The target was tRNA 2-thiouridine synthesizing protein C from Simiduia: MQPITTPKKLLFIFTHAGTTDLRAKEGLDALLAAAAFEQSISVVFMGDGVWTLHSPSNPGALGLPAINKQLPALSLYGIDKLYAISTDISQRHISCALENLCLIDDQQLTALIREASQVLRF

The starting design was a minibinder of 64 residues: REFTIDDVNYYLERARANGDSRRVEFRRDGTRVIAIYVPRLGRIIIFFLYADTNDLRVIIIDLR

Here is the predicted structure of the unmutated complex.
Amino acid sequence: MQPITTPKKLLFIFTHAGTTDLRAKEGLDALLAAAAFEQSISVVFMGDGVWTLHSPSNPGALGLPAINKQLPALSLYGIDKLYAISTDISQRHISCALENLCLIDDQQLTALIREASQVLRF
Amino acid sequence: REFTIDDVNYYLERARANGDSRRVEFRRDGTRVIAIYVPRLGRIIIFFLYADTNDLRVIIIDLR
Repeated sequence: MQPITTPKKLLFIFTHAGTTDLRAKEGLDALLAAAAFEQSISVVFMGDGVWTLHSPSNPGALGLPAINKQLPALSLYGIDKLYAISTDISQRHISCALENLCLIDDQQLTALIREASQVLRF
Repeated sequence: REFTIDDVNYYLERARANGDSRRVEFRRDGTRVIAIYVPRLGRIIIFFLYADTNDLRVIIIDLR
């Protein structure tokens, strides 16, 4: 199947925790849908959105959402550009098991936004 | 601009009539998610249909 158009760079920014906010769930579904149309996708977790990345070592300690379990599967859909704001991770003591997560600062985020054809915030 | 159920049916019929792979649908937690590419608009339109409430939410990705 040929791509619909020349691939565009889409940036998805998650600012809300996936367990308690419908916007985060809609963002994940939109992300997967966009991947089905072969667009270039980058994902940034920042602010409270970084809670979605948290993988506690005790499975009974927190009621984390199913979205947390879906994150490793993103690479199967061709979504490998995952980022998080370093200070938001450290301030919340986020424990993330994803090996392909890249920690970035504000300047790197600005560059991602500048390069994106469209930015969608959740 | 808000999309209605009639708009959803219109775009779904156009996608089916073209016989291409420009339509994706899946379900998540009682929500039906339908994404279509509309060539004339250069857009991907994503519908979130909540079966229990009849709510419709729409995300538009502009590819032009």

The site lay along a helical face of the target that ran from a charged end (K25, E26, D29) through a flat patch of alanines (A30, A33, A34, A36) to F37, with the strand residues L10, Q118, L120 and F122 alongside. The binder covered it with a four-stranded sheet. Binder R28 and R57 formed salt bridges with target D29 and E26 respectively, binder I46 sat over the alanines, and binder V24, A35, Y37 and I44 gathered around target F37. All structures and binding effects here came from a model's assessment of the interface in silico, and none was measured.

Each variant was compared with the parent sequence, meaning the best design up to that point. The first, I5E, performed about the same as the starting design and was not kept. Position 5 lay in the binder's first helix, where neither isoleucine nor glutamate made lasting contact with the target. A salt bridge from binder D29 to target K25 and a backbone hydrogen bond from binder I60 to target Q118 disappeared at no evident cost.

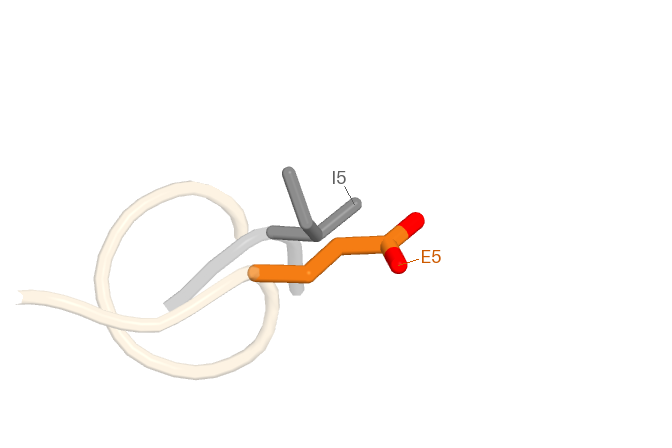
The I5E substitution, with the old side chain in gray and the new in orange; target residues, blue in these close-ups, are too distant to appear here. Throughout, dashed lines are the polar contacts of just the one model drawn; the text counts only contacts that most of the models share.

V33I, on the binder's second strand, also came out level with the parent sequence, which was retained. Isoleucine rested against target D29 just as valine had, so the extra carbon found no new partner.

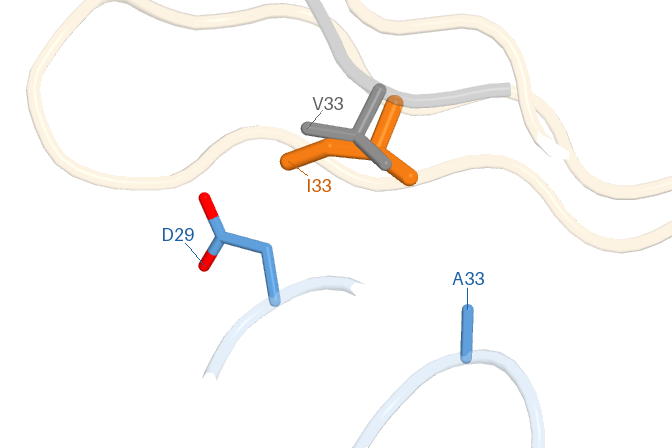
Binder V33I beside target D29 and A33.

With F48H, on the third strand, performance was again essentially unchanged, and the substitution was set aside. Histidine kept the phenylalanine's contacts with target E26 and D29, while binder R22 picked up a hydrogen bond to the backbone of target A36. A smaller, more polar ring could apparently cover this acidic stretch about as well.

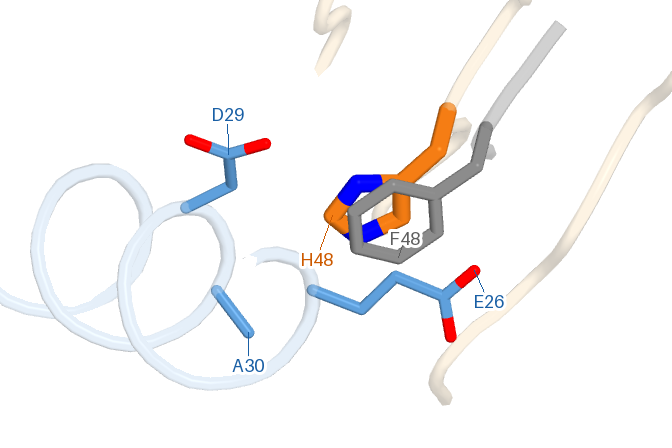
Binder F48H with target E26, D29 and A30.

I46M, on the same strand, outperformed the parent sequence in silico and was carried forward. Isoleucine had touched target A30 and A33, and methionine extended that contact to A34. Alanines leave a shallow, nonpolar surface, over which a long, flexible side chain could plausibly spread. Binder F26 also gained contact with target A33, and binder R28 a backbone hydrogen bond with target K25, so the benefit may have depended partly on the neighbors.

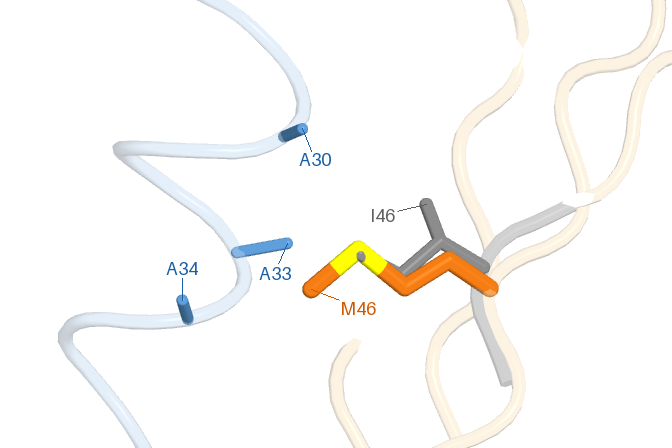
Binder I46M against target A30, A33 and A34.

R64N, at the binder's C terminus, made no appreciable difference and was left out. Arginine and asparagine alike only grazed target K8.

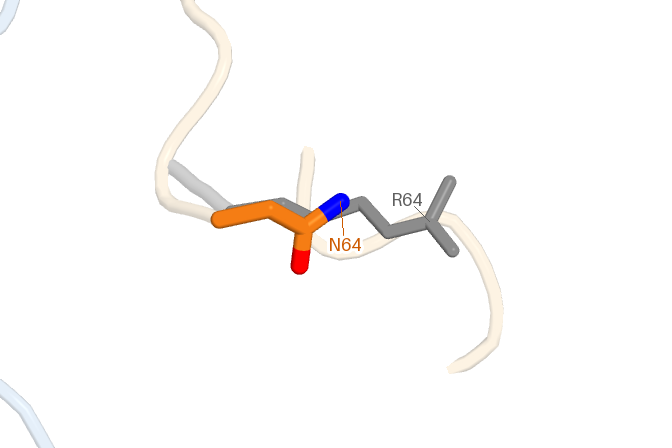
Binder R64N, with no target residue near enough to draw.

The next variant combined F26K, R28H, I44F and F48R, and it underperformed by a wide margin. In the parent sequence, binder F26 had lain against target A33, I44 against target F37, and F48 across target E26, D29 and A30, while R28 supplied the salt bridge to target D29. The variant could not be placed reliably on the target, so there were no new contacts to read. Replacing two aromatic rings with charged chains while removing that arginine probably disrupted the face, though no single substitution could be blamed.

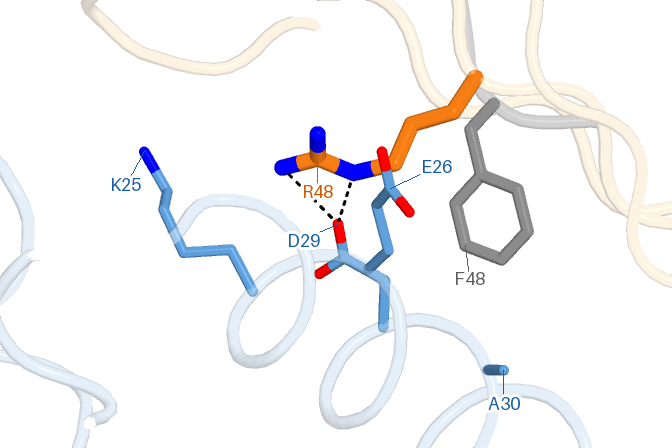
Binder F48R near target K25, E26, D29 and A30.

N18D and V24L, made together, outperformed the parent sequence, and both were adopted. Loop position 18 had no stable contact with the target in either form. On the first strand, valine 24 had touched target A36 and F37, whereas leucine touched only F37. Elsewhere, binder I44 gained contact with target A34, M46 with target D29, and Y50 with target L22. The larger leucine may have adjusted how the sheet sat on the helix, but its effect was not separated from that of N18D.

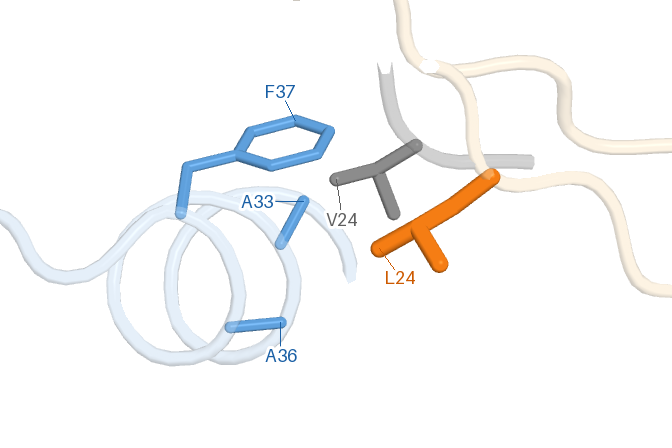
Binder V24L with target A33, A36 and F37.

A variant carrying F26W, V33A, A35L and Y50H fell far below the parent sequence in silico. Tryptophan 26 added a hydrogen bond to target D29, but alanine 33 lost valine's slight contact with that residue. Histidine 50 stayed on target L22 without tyrosine's hydrogen bond to target E26. Where alanine 35 had fitted against target F37, leucine merely brushed target A33. The binder shifted, and its L24 also left target F37. Crowding at position 35 was one plausible cause among the four changes.

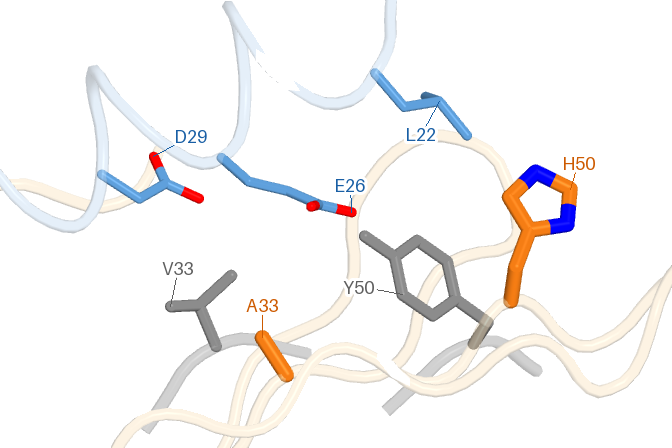
Binder Y50H and V33A with target L22, E26 and D29.

V33I, Y37E, M46V and F48Y together roughly matched the parent sequence and were not taken up. Valine 46 reached only target A30, where methionine had spanned D29, A30 and A33. On the other hand, isoleucine 33 sat more firmly on target D29, and tyrosine 48 kept the ring's contacts while adding a hydrogen bond to the backbone of target E26. Glutamate 37 still lay against target F37. Gains and losses may have cancelled, or each may simply have been small.

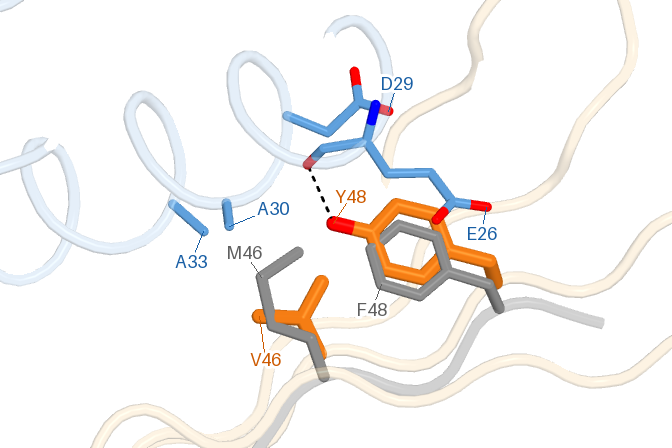
Binder F48Y and M46V facing target E26, D29, A30 and A33.

The combination of I36L, R40V, R57N and I59Y underperformed the parent sequence. Binder position 36 still only skimmed target F37, and position 40 remained out of contact. On the fourth strand, asparagine 57 replaced arginine's salt bridge to target E26 with a hydrogen bond and no longer reached target L22. Tyrosine 59 kept isoleucine's contacts with target E26 and F122 and also hydrogen-bonded to E26. One reading was that neutral hydrogen bonds did not make up for the charge pair, although R57N was never tested alone.

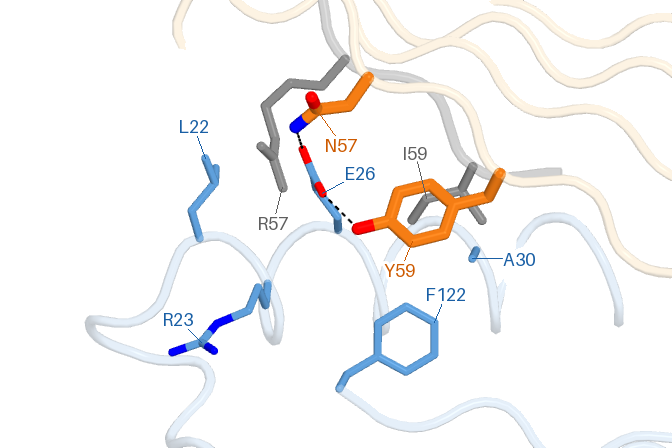
Binder I59Y and R57N among target L22, R23, E26, A30 and F122.

When R22K, R28K, I44Q and D62N were introduced together, the variant underperformed severely. Binder R22 had lain on target F37, hydrogen-bonded to the backbone of A36 and paired with E38. Binder R28 had paired with target D29, I44 had covered target A34 and F37, and D62 had lightly touched target L10 and Q118. No trustworthy arrangement of the new complex emerged. Lysine keeps arginine's charge but lacks its flat, hydrogen-bonding guanidinium group, and glutamine puts a polar amide on a nonpolar patch, so either kind of change could have contributed.

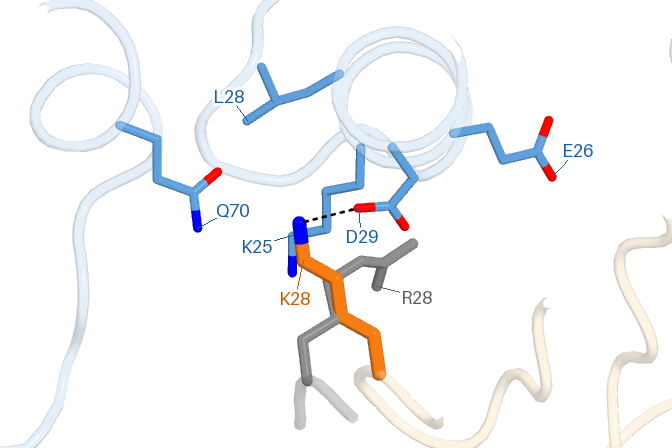
Binder R28K with target K25, E26, L28, D29 and Q70.

F26W on its own outperformed the parent sequence in silico and was kept. Like phenylalanine, the tryptophan on the first strand lay against target D29. Binder V33 now settled onto that residue too, while the salt bridge from binder R22 to target E38 was lost. The broader indole ring may have covered the helix more fully. This suggested that the earlier loss involving F26W arose from its companion substitutions or from the combination.

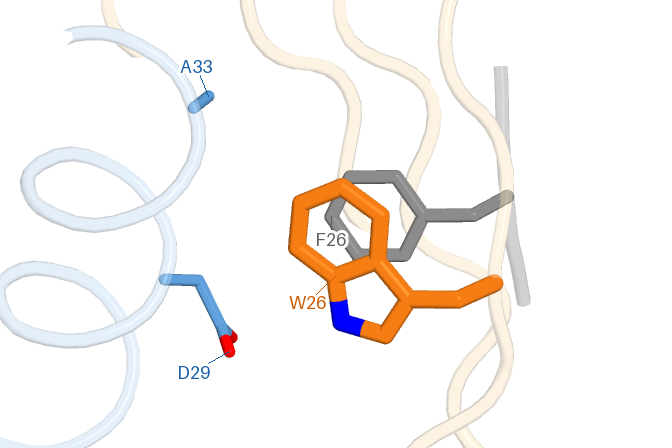
Binder F26W next to target D29 and A33.

L12T, G19P, V33I and M46I came as a set, which outperformed the parent sequence and replaced it. Neither helix position 12 nor loop position 19 engaged the target before or after. Isoleucine 33 stayed on target D29. Back at its original isoleucine, position 46 kept target A30 but gave up D29 and A33, and binder I59 gained contact with target A30. These contacts did not readily explain the gain, particularly as V33I alone had been neutral and methionine had earlier beaten isoleucine. Proline may have stiffened the loop, or the preference at 46 may have changed with its surroundings.

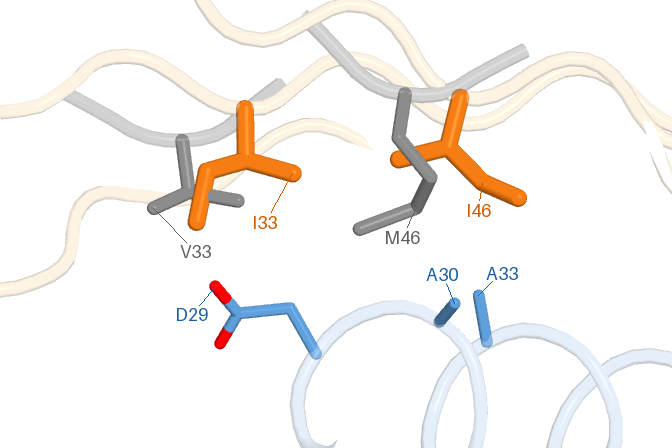
Binder M46I and V33I over target D29, A30 and A33.

R64N was tried again in this background and once more tied with the parent sequence, so arginine stayed. Both side chains made only glancing contact with target K8.

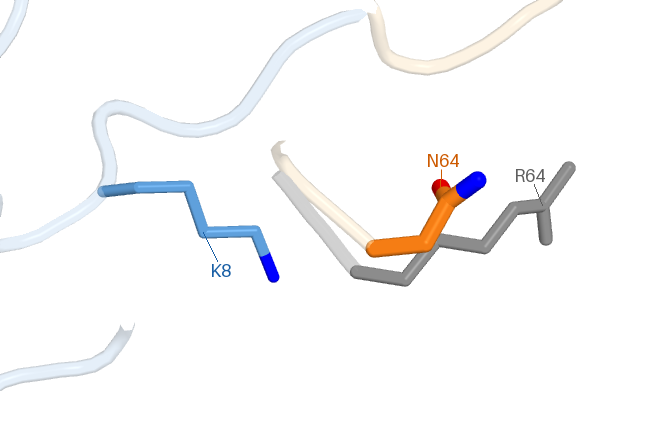
Binder R64N near target K8.

N54G, on the fourth strand, left performance about where it was and was not retained. Neither residue held any persistent contact with the target.

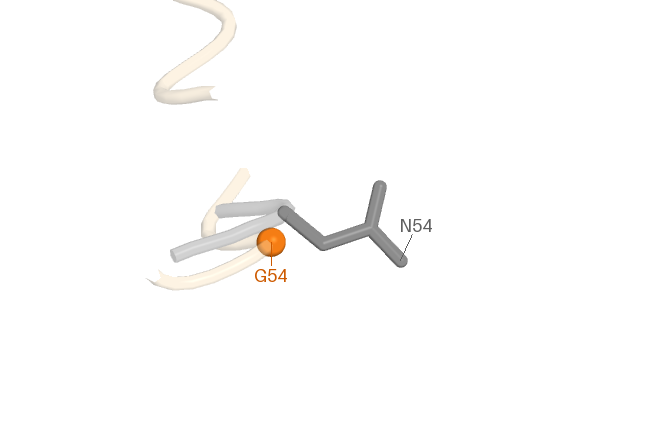
Binder N54G, with no target residue within drawing distance.

Together, Y37R, F48A, R57K and I61L greatly underperformed the parent sequence. Arginine 37 still lay on target F37, and leucine 61 kept target L120 while exchanging L10 for F12 and A34. Alanine 48, however, lost the ring's contacts with target E26 and D29, and lysine 57 touched target E26 without forming arginine's salt bridge. Since histidine and tyrosine had been tolerated at 48, losing the ring was a likely contributor, perhaps compounded by the change at 57.

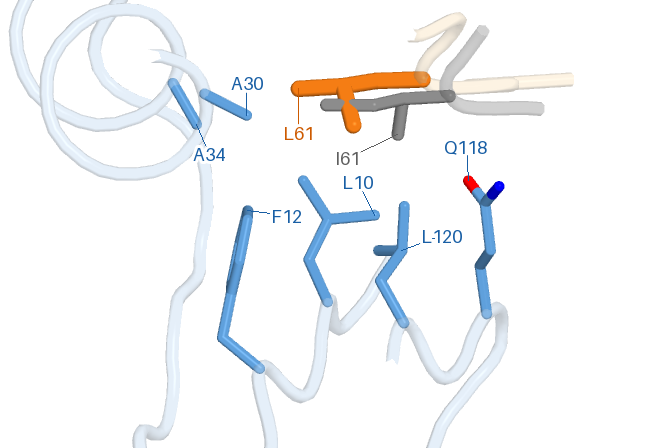
Binder I61L among target L10, F12, A30, A34, Q118 and L120.

P39F, in the loop between the second and third strands, underperformed heavily in silico and was discarded. Proline had only just reached target T5, and phenylalanine found no stable partner. The binder moved: its W26 and R28 came off target D29, its R27 and R32 formed salt bridges there instead, and its V38 met target F37. So large an effect from so marginal a contact suggested that proline mattered for the shape of the loop.

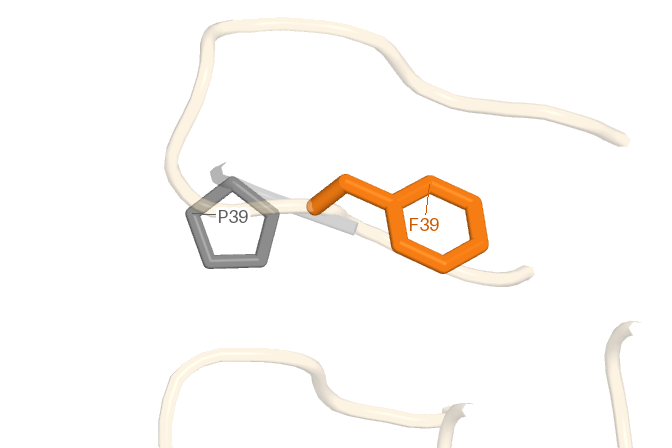
Binder P39F, with the old binder laid onto the new pose and no target residue close enough to draw.

The best design overall carried L12T, N18D, G19P, V24L, F26W and V33I, with position 46 returned to isoleucine. It far outperformed the starting design in silico, and its interface was predicted with confidence. Its sequence was: REFTIDDVNYYTERARADPDSRRLEWRRDGTRIIAIYVPRLGRIIIFFLYADTNDLRVIIIDLR

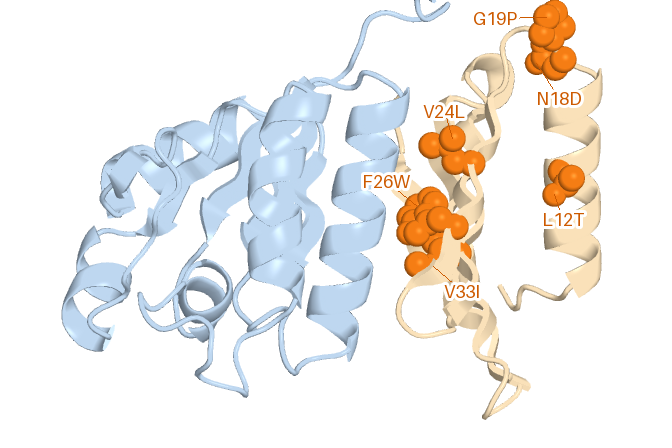
The whole final complex, with the target in pale blue, the binder in pale orange and the side chains that differ from the start as orange spheres.

For this target, the predictions favored a sheet that was nonpolar opposite the alanines and F37 and offered rings and arginines to the acidic end of the helix. Target F37 was surrounded by binder R22, L24, the small A35, Y37 and I44. Target D29 was met by tryptophan at 26, a branched aliphatic residue at 33 and arginine at 28. Target E26 was met by a ring at 48, the hydroxyl of Y50 and arginine at 57. Binder position 46 suited a nonpolar chain over target A30, methionine or isoleucine depending on context. Along the edge, binder I59, I61 and L63 covered target F122, L120 and L10, and binder D62 made a backbone hydrogen bond with target Q118.

The clearest single change to avoid was phenylalanine in place of binder P39. The predictions also disfavored variants that replaced the binder's arginines at 28 or 57, even with lysine, removed the ring at 48, enlarged A35, or put an aromatic or polar residue at 44, though those warnings all came from combined substitutions. The changes tried at binder positions 5, 54 and 64 made little difference to predicted binding.